# A nanobody on a phage tail assembly protein: reading the interface residue by residue

The residue that stands out at this site is a glutamate. It sits on a target helix among mostly nonpolar neighbours, so a binder has to satisfy one negative charge while covering a good deal of greasy surface. The target is a phage tail assembly protein from Gammaproteobacteria, and the binder is a nanobody.

Target: MAKDKGAVKVIEPVTLDTPIKRGDTEITQVYVKKPNSGSLRGTSLTDLMGMDVVGLMKVLPRITNPSLTEVEIQNMDPADLVQLGSELVGFLLPKSALPGYQED

Starting nanobody: DVQLVESGGGLVHPGGSLRLSCAASGRTFSLLLMGWFRQAPGKDREFVAAILYSKRFTYYADSVQGRFTISRDNDKNSVYLQMNSLKPEDTAVYYCAAYQLGTKGLGPESVAYWGRGTQVTVSS

The two are predicted to dock like this:
């Protein structure tokens, strides 16, 4: 509940189906944070909502932890890319998109 | 192409529960945003719930909020609707839906693929 001391939301990471190798280590979990206007710079909301890979290659490095590279995103398992992209879409989809949405 | 097959409908008394399942096939990008709609006799098809591939972004119609829970199993390409505290006004044909990529809304006009539907009847 919002009345607890937990002002910090617990963000669960995305677990990759196909780990990304970096030398002797590999990335198995990726956190995706909420973008701000700077994170979206140089991209189109319409393209991001449509899962355009070029747009995702620009935004995901700015909002992932560990920060993924464009090459890693370009070569990523498609299911993992959809999972990471769906996090972004979730942050971008407004509540006004609901049928019957009413402003207070 | 996407194909959607619903199951789990039936007859239940008021206050009861049902769990609907939707088995989906198709490209993962086409299953990014999925949901449930329902249509009662003589009424328009209405939004019930939706869920993103990431599973933690869910959306509900006000009329079902707190009673229904949408979930998905991406390994099985399946989406579920747990319906609790059922009321006679929940009686309808329930349709699984997959939204078109790039949708700006969650209404029926944004749906690219529909299932055949499964009947849910809540009656004494």
């Amino acid at each position: 509940m919002a009345k607890d001391k937990g002002a910090v939301k617990v963000i669960e990471p995305v677990t990759l189906d196909t780990p990304i190798k970096r030398g002797d280590t590999e990335i198995t979990q990726v956190y995706v944070k909420k973008p701000n206007s700077g994170s979206l710079r140089g991209t189109s909301l319409t393209d991001l909502m449509g899962m355009d890979v070029v747009g995702l290659m620009k935004v995901l490095p700015r909002i992932t932890n560990p920060s993924l590279t464009e090459v890693e995103i370009q070569n990523m398992d498609p299911a993992d890319l959809v999972q990471l992209g769906s996090e972004l879409v979730g942050f971008l989809l407004p509540k006004s998109a609901l049928p019957g949405y009413q402003e207070d | 192409d996407v194909q959607l097959v619903e199951s789990g409908g039936g007859l239940v008394h008021p206050g009861g529960s049902l769990r609907l399942s939707c088995a989906a096939s198709g490209r993962t990008f086409s299953l990014l945003l999925m949901g449930w709609f329902r249509q009662a006799p003589g009424k328009d098809r209405e939004f019930v719930a939706a869920i993103l591939y990431s599973k933690r972004f869910t959306y509900y119609a006000d009329s079902v909020q707190g009673r229904f829970t949408i979930s998905r199993d991406n390994d099985k390409n399946s989406v579920y609707l747990q319906m609790n505290s059922l009321k006679p006004e929940d009686t309808a044909v329930y349709y699984c839906a997959a939204y078109q990529l790039g949708t700006k809304g969650l209404g029926p006009e944004s749906v690219a693929y529909w299932g055949r539907g499964t009947q849910v009847t809540v009656s004494s």

Nothing here was measured: the structures are models, and the binding effects were predicted by scoring the interfaces in them. Residues are numbered straight along each chain, not by an antibody scheme.

The glutamate is target E87. In the starting model, binder R56 formed a salt bridge with it and binder S54 hydrogen-bonded to it, both from CDR2. Binder F57 lay over target E87, G90 and F91. CDR1 covered target M51 and V82, while CDR3 reached G50, M49 and the stretch from A97 to P99. Each step below was tried on the best sequence so far, which I'll call the parent sequence.

## CDR2 on the E87 helix, CDR3 at the A97–P99 loop

Step 1 was Y53K/L106I, one mutation in CDR2 and one in CDR3. Introduced into this binder, the pair was predicted to be a setback for binding, so the parent sequence stayed. Y53 had rested on target V82 and Q83; K53 kept only V82, though its backbone now hydrogen-bonded to S86. I106 still touched L98 and P99 but lost the backbone hydrogen bond with A97. Lysine's charge probably suits V82 less well than an aromatic ring, but the two mutations weren't separated.

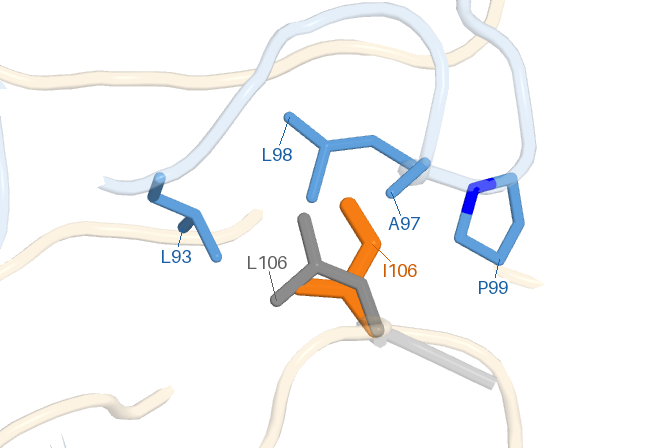
Close-up of L106I near target L93, A97, L98 and P99, with the old side chain in gray, the new one in orange and the target's residues in blue. Each close-up shows one of several predicted models, with close polar atoms joined by dashes; a bond that most other predictions lack is treated as absent in the text.

Step 2 was F57R in CDR2. With this mutation, the binder was predicted to bind the target much less strongly, and it was dropped. F57 had covered target E87, G90 and F91. R57 stayed on G90 and F91 and added a side-chain hydrogen bond to the backbone of G90, but its contact with E87 was gone, as was binder L52's with V89. The likely problem is a charged chain where a large nonpolar ring had been.

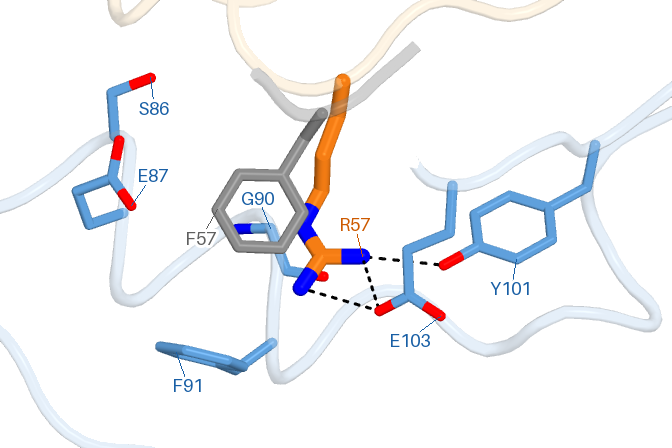
Close-up of F57R, with target S86, E87, G90 and F91 among the residues drawn.

## CDR1 and CDR3 around G50 and M51

Step 3 was L31Q/L32I/L101P. Relative to the parent sequence, the triple was predicted to make a poorer binder of the target, and it was not kept. Position 31 had no steady target contact before or after. L32 had touched target M51 and S86, whereas I32 touched V82. L101 had sat on G50, and P101 held nothing steadily. Proline is smaller than leucine, which may explain that last loss, though the outcome belongs to all three mutations.

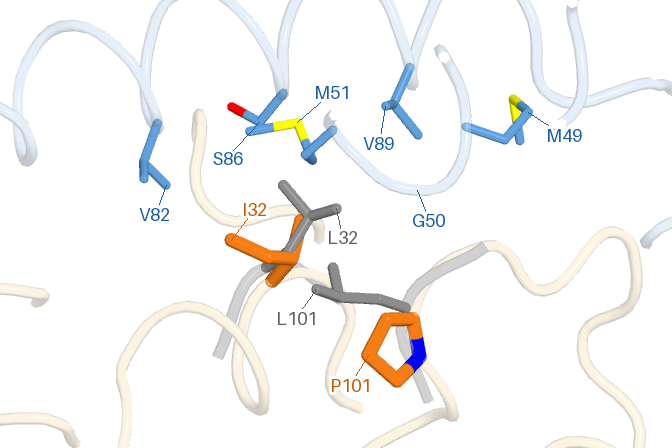
Close-up of L32I and L101P, with target G50, M51, V82 and S86 among the residues drawn.

Step 4 was S54L/G102T/L106G. Introduced into this binder, the three together were predicted to be a severe setback for binding, and the parent sequence stayed. S54 had hydrogen-bonded to target S86 and E87; L54 kept only nonpolar contact, with Q83 and E87. T102 lost the backbone hydrogen bond with M49, and G106 lost its own with A97. The binder also settled differently on the target. Leucine's side chain can't hydrogen-bond, which probably hurt beside E87, but no single mutation can be blamed.

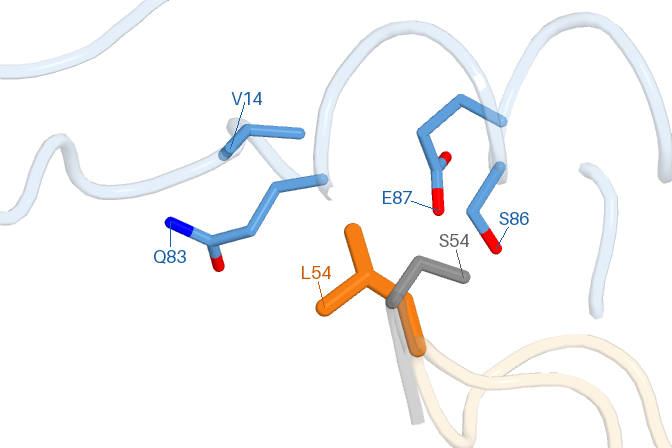
Close-up of S54L near target V14, Q83, S86 and E87.

Step 5 was T103I/L106F/G107E, all in CDR3. With these mutations, the binder was predicted to bind the target about as strongly as before, so they were not carried forward. I103 now rested on target L93, where T103 had made only slight contact. F106 reached L93, A97 and L98 but gave up P99 and the backbone hydrogen bond with A97. E107 had no steady contact. The new nonpolar contacts may simply have offset the losses.

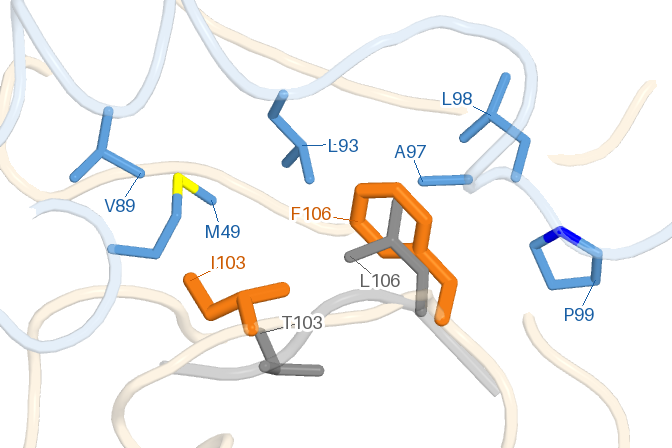
Close-up of L106F and T103I, with target L93, A97, L98 and P99 among the residues drawn.

Step 6 was L32P alone, in CDR1. Relative to the parent sequence, it was predicted to make a poorer binder of the target, and it was rejected. P32 still touched target M51 but no longer S86. Its neighbours lost ground too: binder T28 came off V82 and F29 came off M51. Proline's smaller side chain probably covers less of this surface.

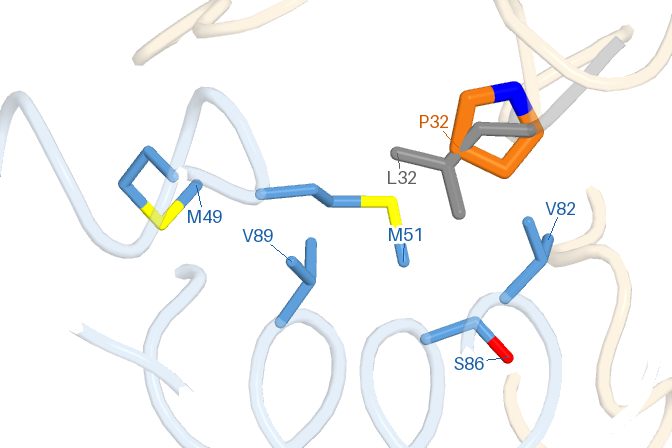
Close-up of L32P, with target M51, V82 and S86 among the residues drawn.

Step 7 was L32I/L101P, the earlier triple without L31Q. Introduced into this binder, the pair was predicted to be a setback for binding, and the parent sequence stayed. I32 kept target M51 and swapped S86 for V82, while P101 again lost G50. Isoleucine is as nonpolar as leucine and similar in size, so the loss at 101 may have mattered more, though this pair can't prove it.

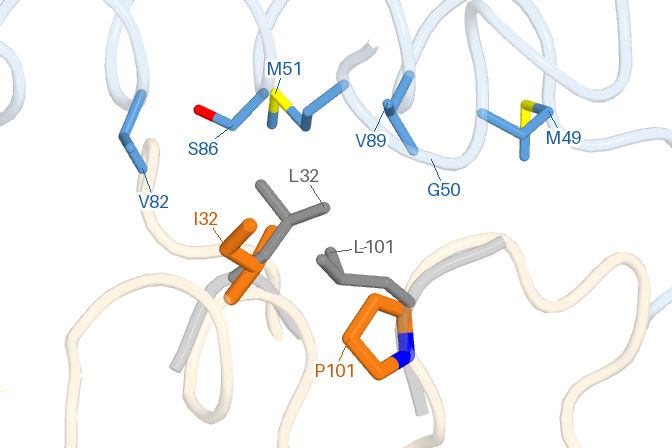
Close-up of L32I and L101P, with target G50, M51, V82 and S86 among the residues drawn.

## The aromatic patch near F91, and the floor at G50

Step 8 was F57L. With this mutation, the binder was predicted to bind the target much less strongly, and it was dropped. L57 kept target E87 but lost G90 and F91, binder R56 lost some of its contact with E87, and the binder shifted on the target. Leucine is nonpolar but smaller than phenylalanine and has no ring, so greasiness alone was probably not enough here.

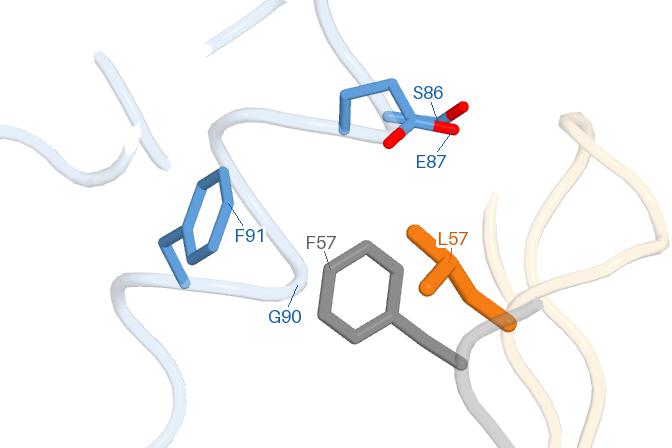
Close-up of F57L near target S86, E87, G90 and F91.

Step 9 was S54R/Y59W. Relative to the parent sequence, the pair was predicted to make a poorer binder of the target, and it was not kept. On paper R54 looked rich: a salt bridge with target E87, side-chain hydrogen bonds to the backbone of E12 and P13, and contact with V14. W59 kept the tyrosine's contacts with L93 and L98. Binder R56 lost some contact with E87, and two positive arginines so close together may have been a poor fit. Otherwise the contacts don't account for the drop.

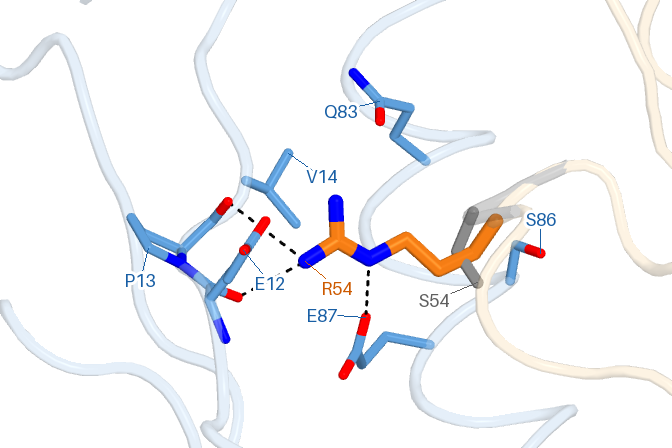
Close-up of S54R, with target E12, P13, V14, S86 and E87 among the residues drawn.

Step 10 was L101S alone. Introduced into this binder, it was predicted to be a setback for binding, and it was rejected. L101 had rested on target G50; S101 only grazed it. Binder T28 lost V82 and F29 lost M51, while L32 gained V89. A small polar side chain probably fills this spot poorly.

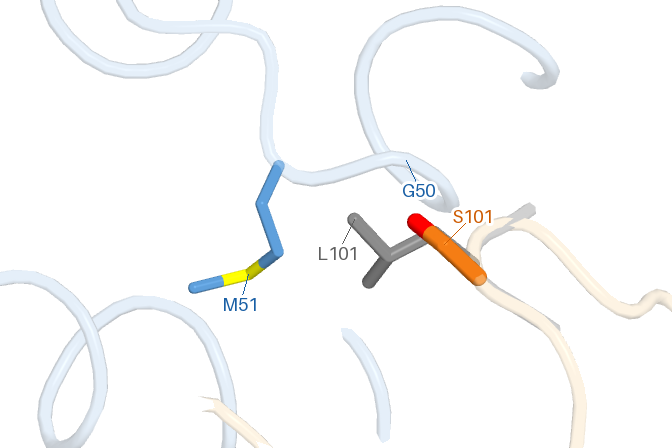
Close-up of L101S near target G50 and M51.

## The edge of CDR1 at P78 and A79

Step 11 was T28V. With this mutation, the binder was predicted to bind the target more strongly, and V28 was carried forward. T28 had touched only target V82; V28 touched P78, A79 and V82. The two side chains are close in size, so the likely gain is a nonpolar group facing nonpolar neighbours.

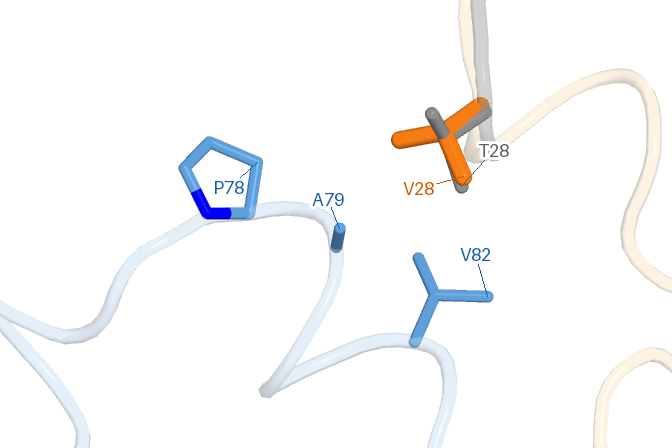
Close-up of T28V near target P78, A79 and V82.

Step 12 was V28T/L101R/K104R, which put the threonine back. Relative to the new parent sequence, the triple was predicted to make a poorer binder of the target, so V28 stayed. T28 fell back to V82 alone. R101 hydrogen-bonded through its side chain to the backbone of target G50 and M51 but lost its packing against M51. R104 kept lysine's contacts with L45 and T46. Trading nonpolar surface for polarity at 28 and 101 probably cost binding, though the shares are unknown.

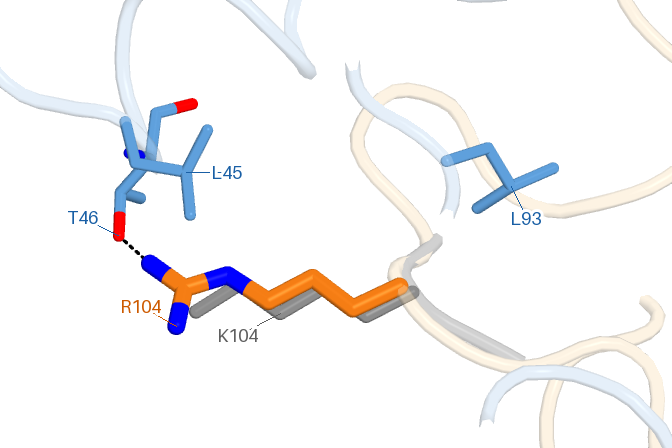
Close-up of K104R near target L45, T46 and L93.

Step 13 was S54H/F57H. Introduced into this binder, the pair was predicted to be a severe setback for binding, and it was dropped. H54 kept hydrogen bonds to target S86 and E87 and reached V14. H57 gained a hydrogen bond to E87 but lost F91. Histidine has an aromatic ring, but a smaller and more polar one than phenylalanine, which may be why it served poorly at 57; the pair doesn't isolate it.

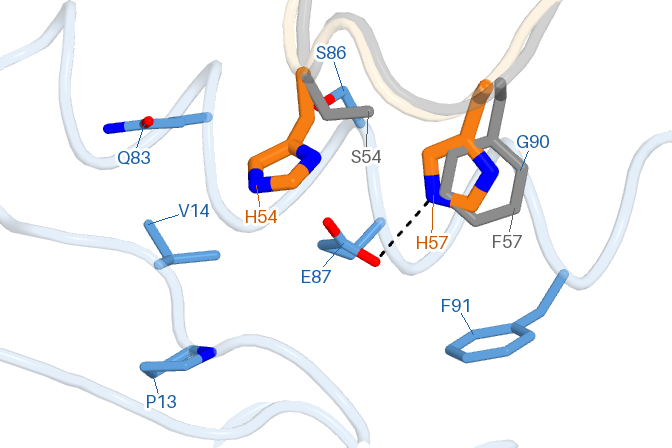
Close-up of S54H and F57H, with target V14, S86, E87, G90 and F91 among the residues drawn.

## CDR2 at E12 and E87, CDR3 at A97

Step 14 was R56H/G105S. With these mutations, the binder was predicted to bind the target more strongly, and both were carried forward. H56 replaced the salt bridge to target E87 with a hydrogen bond and also lay against E12 and E87. S105 made only slight contact with A97. Binder F57 gained K9, although binder D75 now sat near D17, a pairing of like charges. Histidine's ring is both aromatic and polar, which may suit this spot, but G105S came along with it.

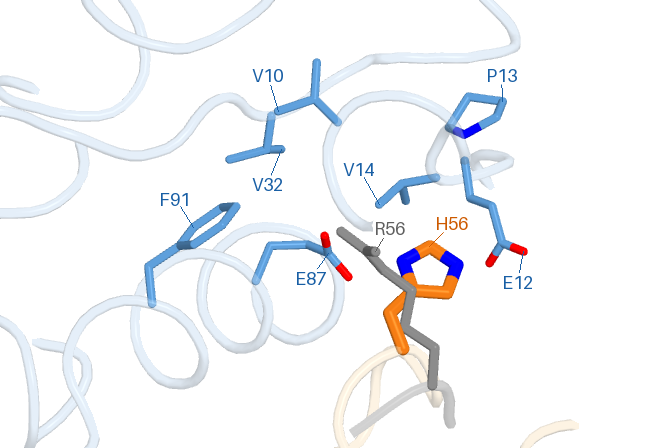
Close-up of R56H, with target V10, E12, P13 and E87 among the residues drawn.

Step 15 was K55G/Y59W/S105F. Relative to the parent sequence, the triple was predicted to make a better binder of the target, and all three were carried forward. Position 55 had no steady contact before or after. Y59 had touched target L93; W59 touched A7, L93 and L98. F105 rested on A97 and P99, while binder L106 lost L98. The larger aromatic surface is the likely source of the gain, with no way to divide it.

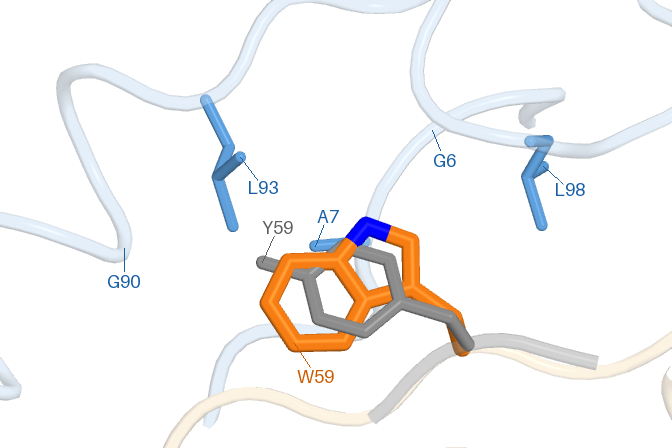
Close-up of Y59W, with target A7, L93 and L98 among the residues drawn.

Step 16 was H56R/L101P. Introduced into this binder, the pair was predicted to be a severe setback for binding, and the parent sequence stayed. H56 had paired backbone to backbone with target V10 and touched V10, E12 and E87. R56 regained the salt bridge with E87 and hydrogen-bonded to the backbone of E12 and P13, but lost V10. P101 lost M51 and barely met G50. The smaller proline probably contributed, and the restored charge pair did not make up the difference.

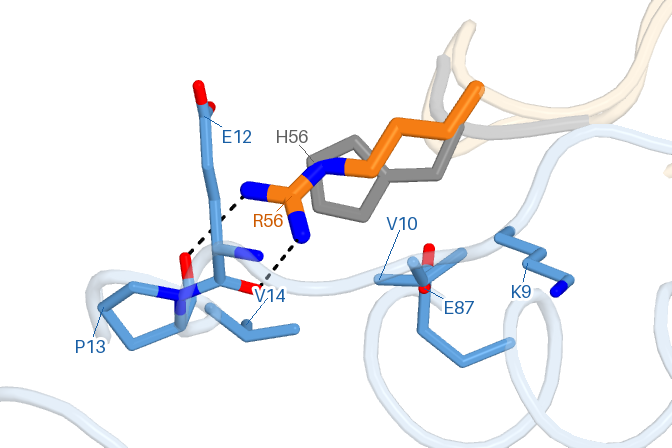
Close-up of H56R, with target V10, E12, P13 and E87 among the residues drawn.

Step 17 was F105L/G107L. With these mutations, the binder was predicted to bind the target much less strongly, and they were rejected. Neither leucine made steady contact, so F105's hold on target A97 and P99 was gone. The binder shifted, and S54 lost its backbone hydrogen bond to S86. Leucine's smaller, non-aromatic side chain may not hold this spot, though G107L could share the blame.

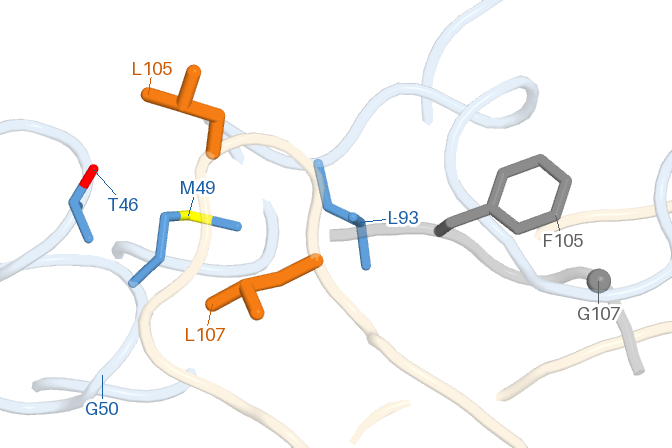
Close-up of F105L and G107L, with the old binder laid onto the new pose and target T46, M49, G50 and L93 drawn.

The overall best was therefore the sequence from step 15, carrying T28V, K55G, R56H, Y59W and G105F relative to the start. It was predicted to bind far better than the starting nanobody.

Best design: DVQLVESGGGLVHPGGSLRLSCAASGRVFSLLLMGWFRQAPGKDREFVAAILYSGHFTWYADSVQGRFTISRDNDKNSVYLQMNSLKPEDTAVYYCAAYQLGTKFLGPESVAYWGRGTQVTVSS

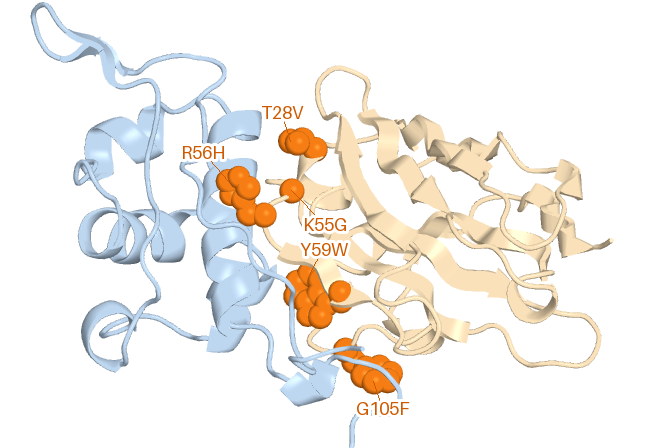
The whole final complex, with the target in pale blue, the binder in pale orange and the side chains that differ from the start as orange spheres.

## What this target wants from a binder

The predictions favor phenylalanine at binder position 57, against target E87, G90 and F91. Arginine and leucine each failed there alone, and histidine failed alongside S54H. At 101, they favor leucine over G50 and M51: serine was worse alone, and proline and arginine were worse in combinations.

In CDR1, they favor a small nonpolar side chain at 28, where valine beat threonine, and leucine rather than proline at 32. Isoleucine at 32 was only tried alongside L101P, so it remains open.

Around E87, serine at 54 looks worth keeping, since leucine, arginine and histidine all came with losses, though never alone. Histidine at 56 looks better than arginine, again only from combined mutations. The broader hint is that adding charge to chase E87 is no substitute for a good fit.

Large aromatics at 59 and 105 are favored more tentatively. Tryptophan at 59 was part of one losing pair and one winning triple, and phenylalanine at 105 was never isolated. What to avoid is clearer: small or polar replacements at 101, and anything that gives up the ring at 57.